# Antibody swaps along the helices of OsmC

A tyrosine, the only aromatic residue in a largely charged, helical patch, marked the site on osmotically inducible protein OsmC from Chloroflexota where these antibody Fv variants were compared. Every structure and binding outcome here was predicted by a model, and none was measured.

Target sequence: MHAPADANGGTPMDYLLAGVAGCTAIDVIGILQKKRQNVVGLEVQIHGTQAETAPNVFTKAHITYIVRGENISPAAVEQAIELSETKYCSASIMFQRSGTQVTTEYRIEETAPAGAAL

Starting antibody: VH: EVQLVESGGGLVQPGGSLKLSCAASGFTISDDMMNWVRQAPGKGLEWVARIFSFRGIIDTYYADSVKDRFTISRDDSKNTAYLQMNNLKTEDTAVYYCAREPFDSEVSYFYWGQGTLVTVSS VL: QTVVTQEPSLTVSPGGTVTLTCGSSTGAVTDAHGVNWVQQKPGQAPRGLIGSTSHRFSGTPARFSGSLLGGKAALTLSGVQPEDEAEYYCLLSVRGLLVFGGGTKLTVL

In silico complex, binder last:
Amino acid sequence: MHAPADANGGTPMDYLLAGVAGCTAIDVIGILQKKRQNVVGLEVQIHGTQAETAPNVFTKAHITYIVRGENISPAAVEQAIELSETKYCSASIMFQRSGTQVTTEYRIEETAPAGAAL
Amino acid sequence: EVQLVESGGGLVQPGGSLKLSCAASGFTISDDMMNWVRQAPGKGLEWVARIFSFRGIIDTYYADSVKDRFTISRDDSKNTAYLQMNNLKTEDTAVYYCAREPFDSEVSYFYWGQGTLVTVSS
Amino acid sequence: QTVVTQEPSLTVSPGGTVTLTCGSSTGAVTDAHGVNWVQQKPGQAPRGLIGSTSHRFSGTPARFSGSLLGGKAALTLSGVQPEDEAEYYCLLSVRGLLVFGGGTKLTVL
């Protein structure tokens, strides 16, 4: 599980974002495994936008899922993300209920293209 | 062998209620997504509701046409799904199918019951 | 408000080839929609044919194949048999909701 961070270490607001990323990563990997997807890795990146005025709360959060594996189904990935964001990820739902606009995207990286090379 | 047996259909007056059952065998109902799909006479298939759970949390979805009137539920100890239909309207007249949507599966297929007829008429 | 569109009817001769299509009002149909094809003969319950765009259900004859074609899902029947006369529905998953197409009535003459 990974969350994007500044090389200078995390602020308390960065740890909130890391908590969201960790929460949804656990959900997504668990659902993909239940759906028998051949996942070898999952990276979750999150970028938060804070309000311009104090107390500078998060107004937006964008989550990028990078799913690594063999023959990964895009439908399975979208279902996993949907379930995480609407039902299972308490941290992301807390952000959503607080008024933070949470958006998601994903990409699939095939890890074993060797079938065609054989 | 997967089997889905619907029951509880019948004739009811507008404004009435019915509760449909879908007894499942050959799989554990709590492992999968269960759906109700209906077909009005001479019409196509219309998805109605879905129930599933993951990590002990039960989630439900409804078509807009039945939201707030229909409730999908299940009893895991009886391996049975239910559809509680309240405030029935004549446009709810249809054959109601129970459909299993495997969640513990690489490929998403639907397994169908034989249906139970609900007629809403004065 | 996704609307899924299929040809209302198609006719094919025995042994012929026909392709049924399934389009979405919100854009191109992709593997992310989890495309299912369902067969229904008169007076019978629906029967699953294909899931996940192209995977045949156990017992689905090899003459049925599923694909994505020109931004739509496609069900191709090659070497059509008289028993293939039926109504065919496609089914898409969109944001946790299931949407059926209107169905294609296939007539085998």

Numbering runs sequentially along each chain. At the start, that tyrosine, target Tyr88, lay against the heavy-chain CDR-H2 loop. CDR-H3 reached target Lys34, Lys35 and Arg36, while light-chain CDR-L1 met target Pro74 and Glu78. Each round altered the best design so far, called the parent sequence, and was judged against it.

## Round 1: heavy-chain E106P

Heavy-chain Glu106, in CDR-H3, rested against target Arg36. Binding was evaluated for E106P, which was predicted to help, and the swap was kept. Proline still touched Arg36, so the contacts did not explain the gain, although its ring may have steadied the loop.

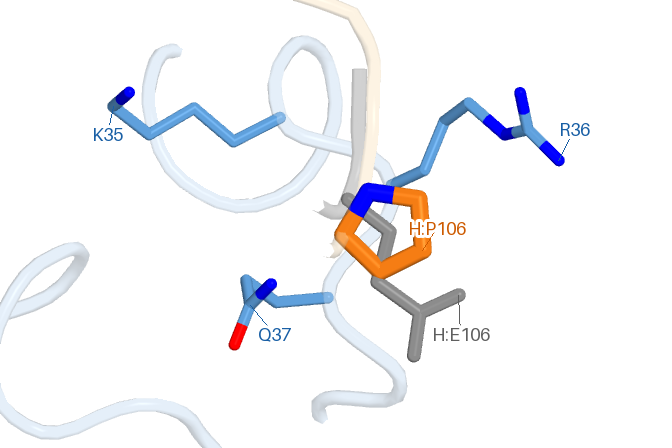
Heavy-chain E106P is shown beside target Lys35, Arg36 and Gln37, with the old side chain gray, the new one orange and target residues blue. In every panel, a dashed line is a polar contact in that particular model; the text follows the consensus of the predictions, so the two can differ.

## Round 2: heavy-chain R55K and light-chain A32S

Heavy-chain Arg55, in CDR-H2, formed a salt bridge with target Asp27 and hydrogen-bonded to the backbone of target Ile26. Light-chain Ala32, in CDR-L1, touched target Pro74 and Glu78. The variant looked like a far worse predicted binder than the parent sequence and was dropped. It could not be placed reliably. Lysine perhaps failed to serve both partners as arginine's branched tip had, but the serine may also have hurt.

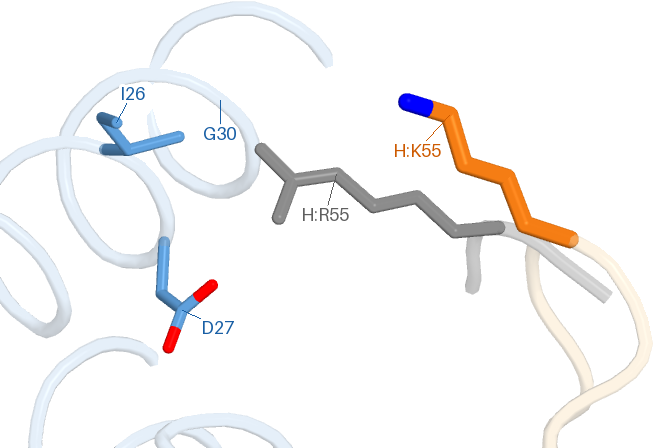
Heavy-chain R55K is overlaid on the earlier pose, near target Ile26, Asp27 and Gly30.

## Round 3: light-chain G34D

Light-chain Gly34, in CDR-L1, only grazed target Ala75. G34D was evaluated for its effect on binding, and the prediction was favorable, so it stayed. Aspartate settled against Ala75, probably filling space that glycine had left empty. Elsewhere, heavy-chain Asp59 gained a hydrogen bond to target Tyr88, and heavy-chain Asp31 traded its salt bridge with target Lys34 for a backbone hydrogen bond.

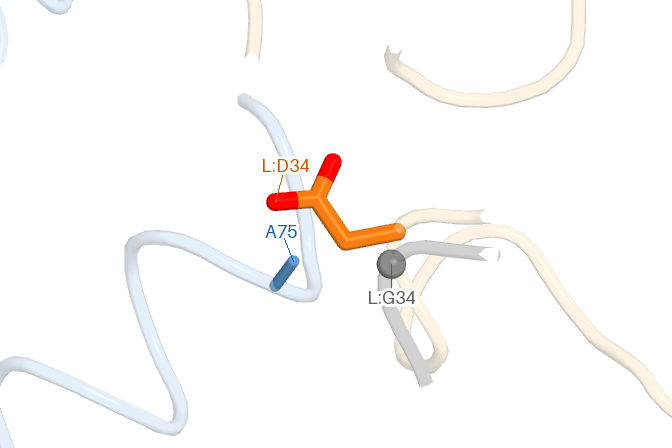
Light-chain G34D is shown beside target Ala75.

## Round 4: light-chain R95K

Light-chain Arg95, in CDR-L3, scarcely reached target Glu82. R95K neither helped nor hurt predicted binding, and the parent sequence stood. Lysine made equally little contact, which likely explained the indifference. Heavy-chain Asp59 lost its salt bridge to target Lys87, while heavy-chain Tyr61 gained contact there.

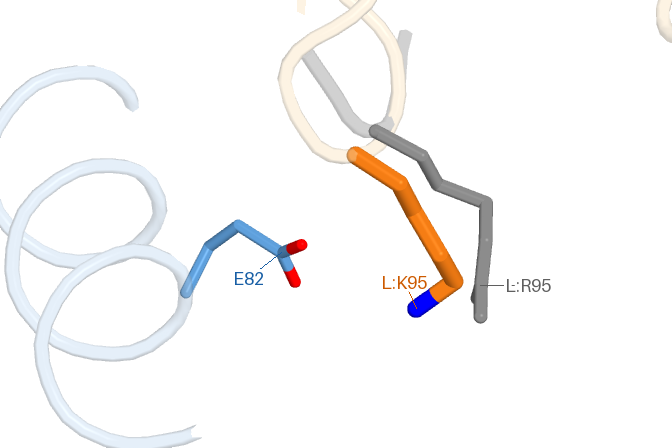
Light-chain R95K is shown beside target Glu82.

## Round 5: heavy-chain F52R

Heavy-chain Phe52, in CDR-H2, leaned on target Leu83. In the model, F52R looked like a much poorer binder, and it was discarded. No dependable pose emerged. Putting a charge against leucine probably spoiled a hydrophobic contact, and nearby target lysines may have added repulsion.

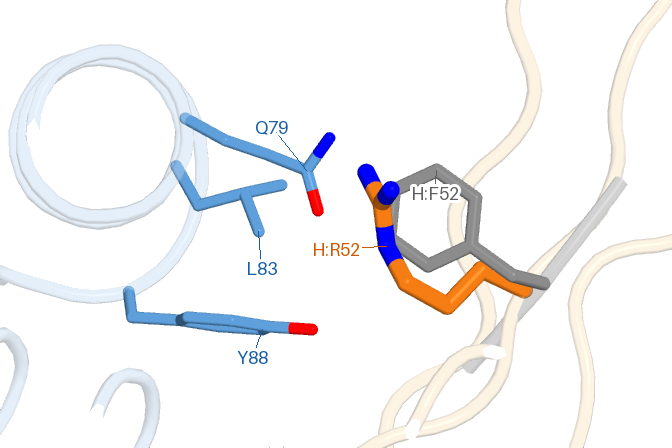
Heavy-chain F52R is shown with target Gln79, Leu83 and Tyr88.

## Round 6: heavy-chain D104A and light-chain G96L

Heavy-chain Asp104, in CDR-H3, formed a salt bridge with target Arg36, while light-chain Gly96, in CDR-L3, had no consistent partner. The computed call on binding was favorable, and both swaps were carried forward. Alanine gave up the bridge, but leucine nestled against target Gln79, Glu82 and Leu83, and light-chain Ser93 gained a hydrogen bond to that glutamine. The added packing was a plausible cause, though neither swap was tested alone.

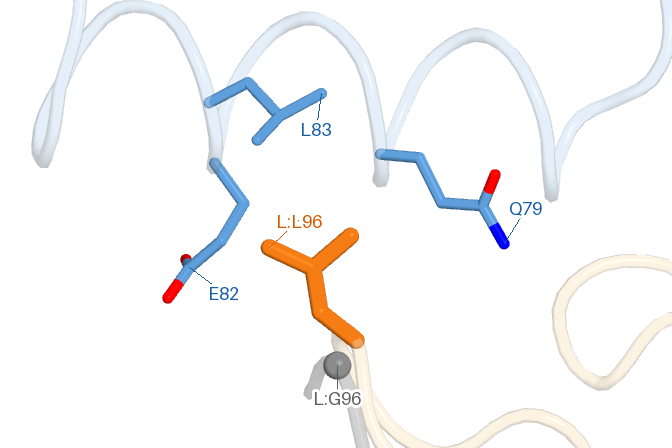
Light-chain G96L is shown with target Gln79, Glu82 and Leu83.

## Round 7: heavy-chain D59K and S105T

Heavy-chain Asp59, in CDR-H2, paired with the charge of target Lys87 and hydrogen-bonded to target Tyr88. Heavy-chain Ser105, in CDR-H3, skimmed target Lys34, Lys35 and Arg36. Together the swaps badly hurt predicted binding and were dropped. The model found no convincing placement. Repulsion between the new lysine and Lys87 seemed likely, although threonine's share was unknown.

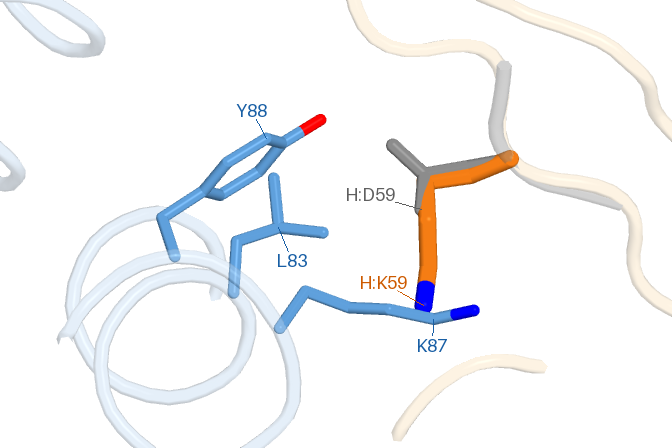
Heavy-chain D59K is overlaid on the earlier pose, near target Leu83, Lys87 and Tyr88.

## Round 8: light-chain L96F

Light-chain Leu96 sat against target Gln79, Glu82 and Leu83. L96F looked like a worse predicted binder than the parent sequence, so leucine remained. Phenylalanine reached the same residues, but the bond from light-chain Ser93 to target Gln79 disappeared. The larger, flat ring may have fitted this surface less comfortably.

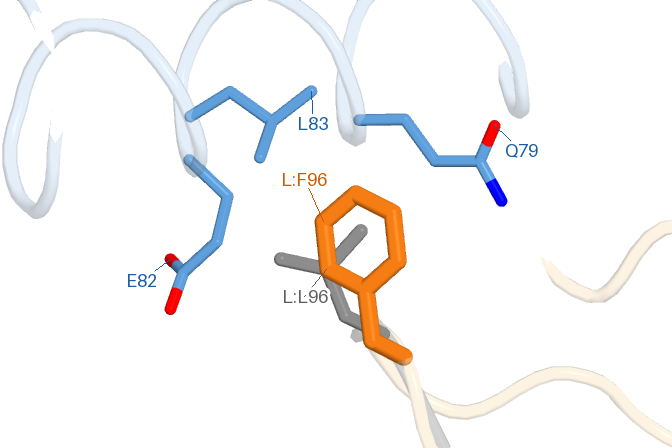
Light-chain L96F is shown with target Gln79, Glu82 and Leu83.

## Round 9: heavy-chain D31Y and F103Y

Heavy-chain Asp31, in CDR-H1, made a backbone hydrogen bond with target Lys34, and heavy-chain Phe103, in CDR-H3, lay along target Lys34 and Lys35. The predicted effect on binding was strongly unfavorable, and neither swap was kept. The pose became uncertain. Either tyrosine could have crowded the space around Lys34.

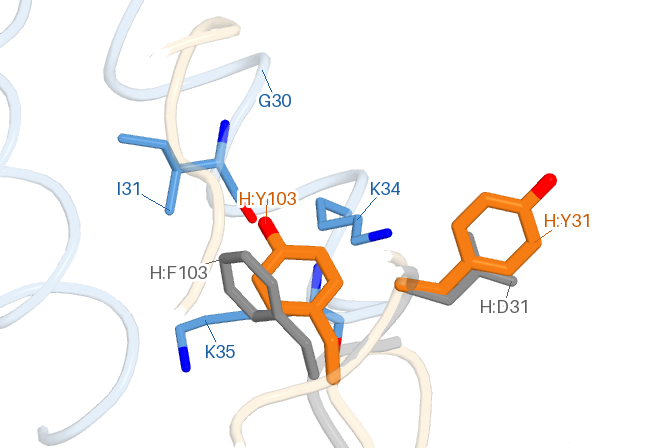
Heavy-chain F103Y and D31Y are overlaid on the earlier pose, near target Gly30, Ile31, Lys34 and Lys35.

## Round 10: light-chain D31S and R95E

Light-chain Asp31, in CDR-L1, touched target Pro74, and light-chain Arg95 brushed target Glu82. Binding was evaluated for the pair, which was predicted to hurt it severely, leaving the parent sequence unchanged. No trustworthy complex formed in the model. Glutamate may have repelled Glu82, though losing the aspartate could also have mattered.

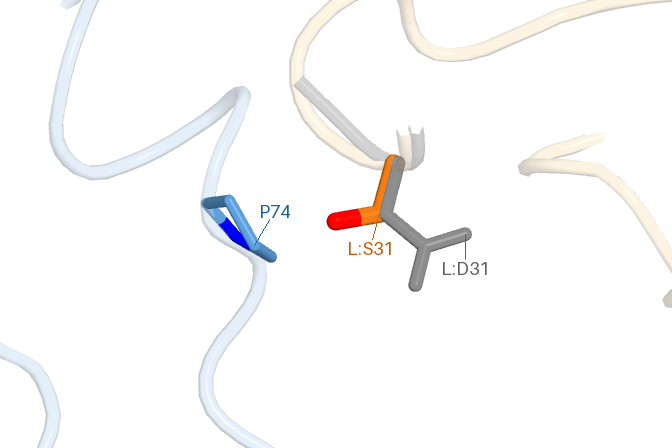
Light-chain D31S is overlaid on the earlier pose, near target Pro74.

## Round 11: heavy-chain A104L and light-chain D31E

Heavy-chain Ala104 hardly met target Lys34 and Arg36, while light-chain Asp31 rested on target Pro74. The variant looked like a far weaker binder in the model and was set aside. Leucine pressed against Lys34 and Arg36, and glutamate kept the Pro74 contact, but light-chain Ser93 lost its bond to target Gln79. These contacts did not explain so large a drop.

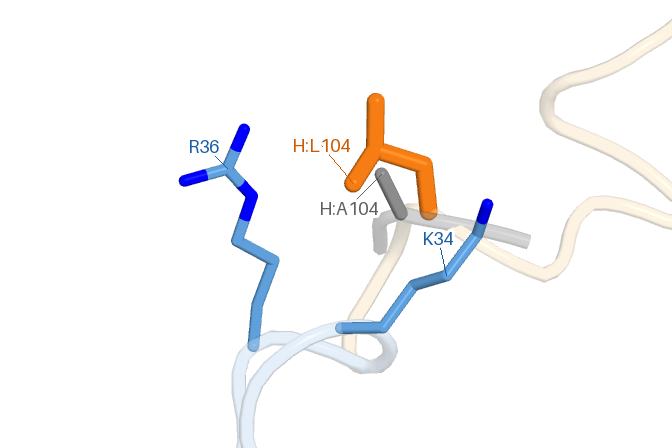
Heavy-chain A104L is shown with target Lys34 and Arg36.

## Round 12: heavy-chain F54Y

Heavy-chain Phe54, in CDR-H2, lay among target Gly30, Ile31, Lys34 and Tyr88. F54Y was evaluated for binding, and the computed call was neutral, so phenylalanine stayed. Tyrosine preserved the packing and hydrogen-bonded to the backbone of target Gly30 and Ile31, while heavy-chain Arg55 lost its bond to target Ile26. Gain and loss may have cancelled.

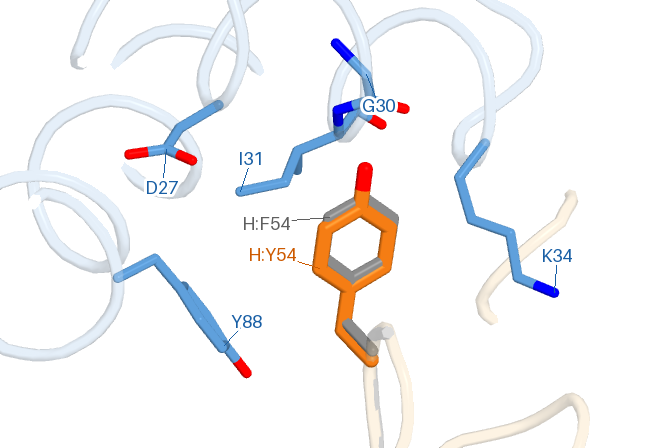
Heavy-chain F54Y is shown with target Gly30, Ile31, Lys34 and Tyr88.

## Round 13: heavy-chain D59V and light-chain R95K

Heavy-chain Asp59 still bonded to target Lys87 and Tyr88, and light-chain Arg95 just reached target Glu82. The swaps helped predicted binding, and both entered the parent sequence. Valine lay against Lys87 and Tyr88, and heavy-chain Phe54 and Ile57 gained backbone hydrogen bonds to that tyrosine. Light-chain Lys95 formed a salt bridge with target Glu82 and a backbone hydrogen bond with target Gln79, which lost its bond to light-chain Ser93.

Valine may have suited the tyrosine ring and the hydrocarbon stem of Lys87. Since R95K alone had been neutral on an earlier parent sequence, the gain could have come from valine or from the combination.

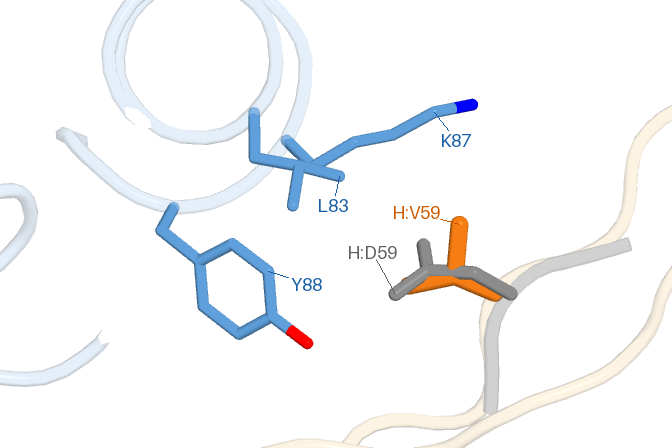
Heavy-chain D59V is shown with target Leu83, Lys87 and Tyr88.

## Round 14: heavy-chain I57T and light-chain S93E

Heavy-chain Ile57, in CDR-H2, held target Tyr88 through packing and a backbone hydrogen bond. Light-chain Ser93, in CDR-L3, now only grazed target Gln79. The variant looked like a much worse predicted binder and was rejected. Its placement was unresolved. Threonine may have covered the ring poorly, or glutamate may have brought unwelcome charge near target Glu78 and Glu82.

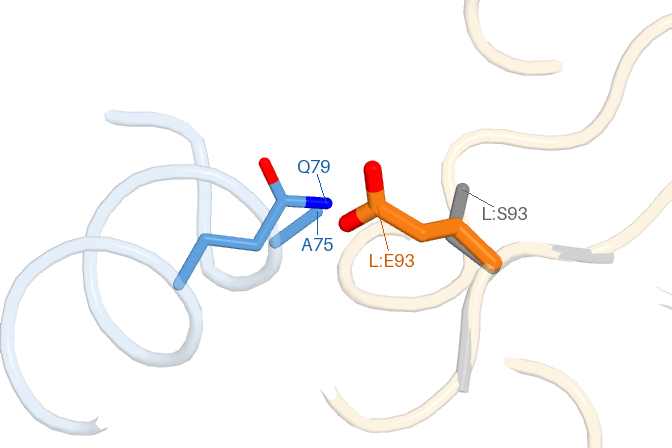
Light-chain S93E is overlaid on the earlier pose, near target Ala75 and Gln79.

## Round 15: heavy-chain F54S and light-chain A32D

Heavy-chain Phe54 spanned target Gly30, Ile31, Lys34 and Tyr88, and light-chain Ala32 touched target Pro74. The binding prediction was sharply unfavorable, and the parent sequence stood. No reliable pose was found. Removing the ring probably left a gap, while aspartate may have repelled target Glu78.

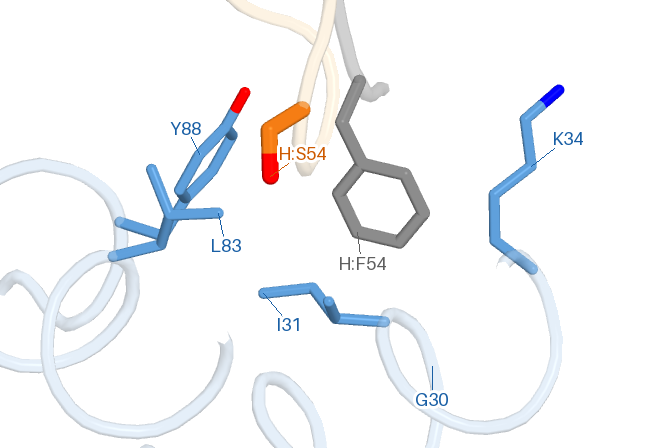
Heavy-chain F54S is overlaid on the earlier pose, near target Gly30, Ile31, Lys34 and Tyr88.

## Round 16: light-chain A32I and L96A

Light-chain Ala32 met target Pro74, and light-chain Leu96 covered target Gln79, Glu82 and Leu83. The pair greatly hurt modelled binding and was dropped. Isoleucine added contact with target Glu78, but alanine scarcely reached Glu82, and light-chain Lys95 lost its hold on target Gln79 and Glu82. The loosened CDR-L3 was a likely cause, although isoleucine could not be cleared.

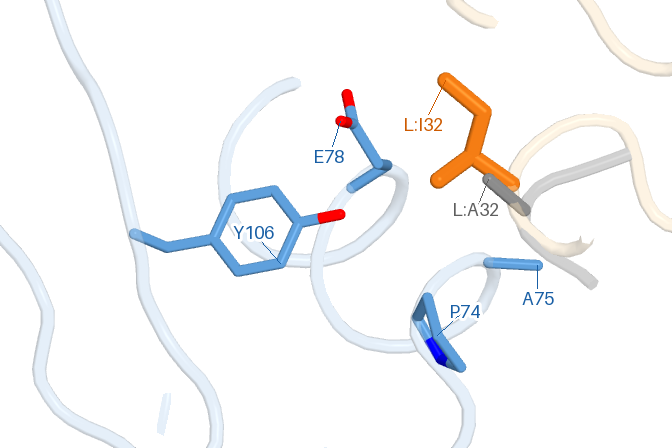
Light-chain A32I is shown with target Pro74, Ala75 and Glu78.

## The resulting antibody

The best design came from round 13 and carried heavy-chain D59V, D104A and E106P with light-chain G34D, R95K and G96L. Its predicted binding was far better than that of the starting antibody, and its interface was modelled with confidence.

Final sequence: VH: EVQLVESGGGLVQPGGSLKLSCAASGFTISDDMMNWVRQAPGKGLEWVARIFSFRGIIVTYYADSVKDRFTISRDDSKNTAYLQMNNLKTEDTAVYYCAREPFASPVSYFYWGQGTLVTVSS VL: QTVVTQEPSLTVSPGGTVTLTCGSSTGAVTDAHDVNWVQQKPGQAPRGLIGSTSHRFSGTPARFSGSLLGGKAALTLSGVQPEDEAEYYCLLSVKLLLVFGGGTKLTVL

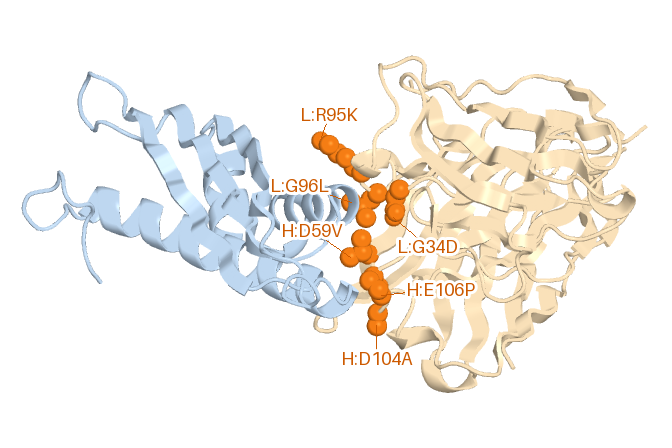
The final complex is shown with the target pale blue, the antibody pale orange and side chains that differ from the start as orange spheres.

## What this target wanted

The predictions favored a hydrophobic CDR-H2 around target Leu83 and Tyr88: heavy-chain Phe52, phenylalanine or tyrosine at 54, Ile57 and Val59. Beside these, heavy-chain Arg55 paired with target Asp27, Phe103 of the same chain covered target Lys34 and Lys35, and compact heavy-chain Ala104 and Pro106 faced target Arg36.

On the light-chain side, they favored Asp34 against target Ala75, a medium aliphatic side chain at 96 against target Gln79 and Leu83, and a positive charge at 95 near target Glu82.

The clearest things to avoid were arginine at heavy-chain 52 and phenylalanine at light-chain 96. Paired swaps argued more tentatively against shrinking heavy-chain 54 or light-chain 96, placing like charges near target Lys87, Glu78 or Glu82, and adding bulk around target Lys34.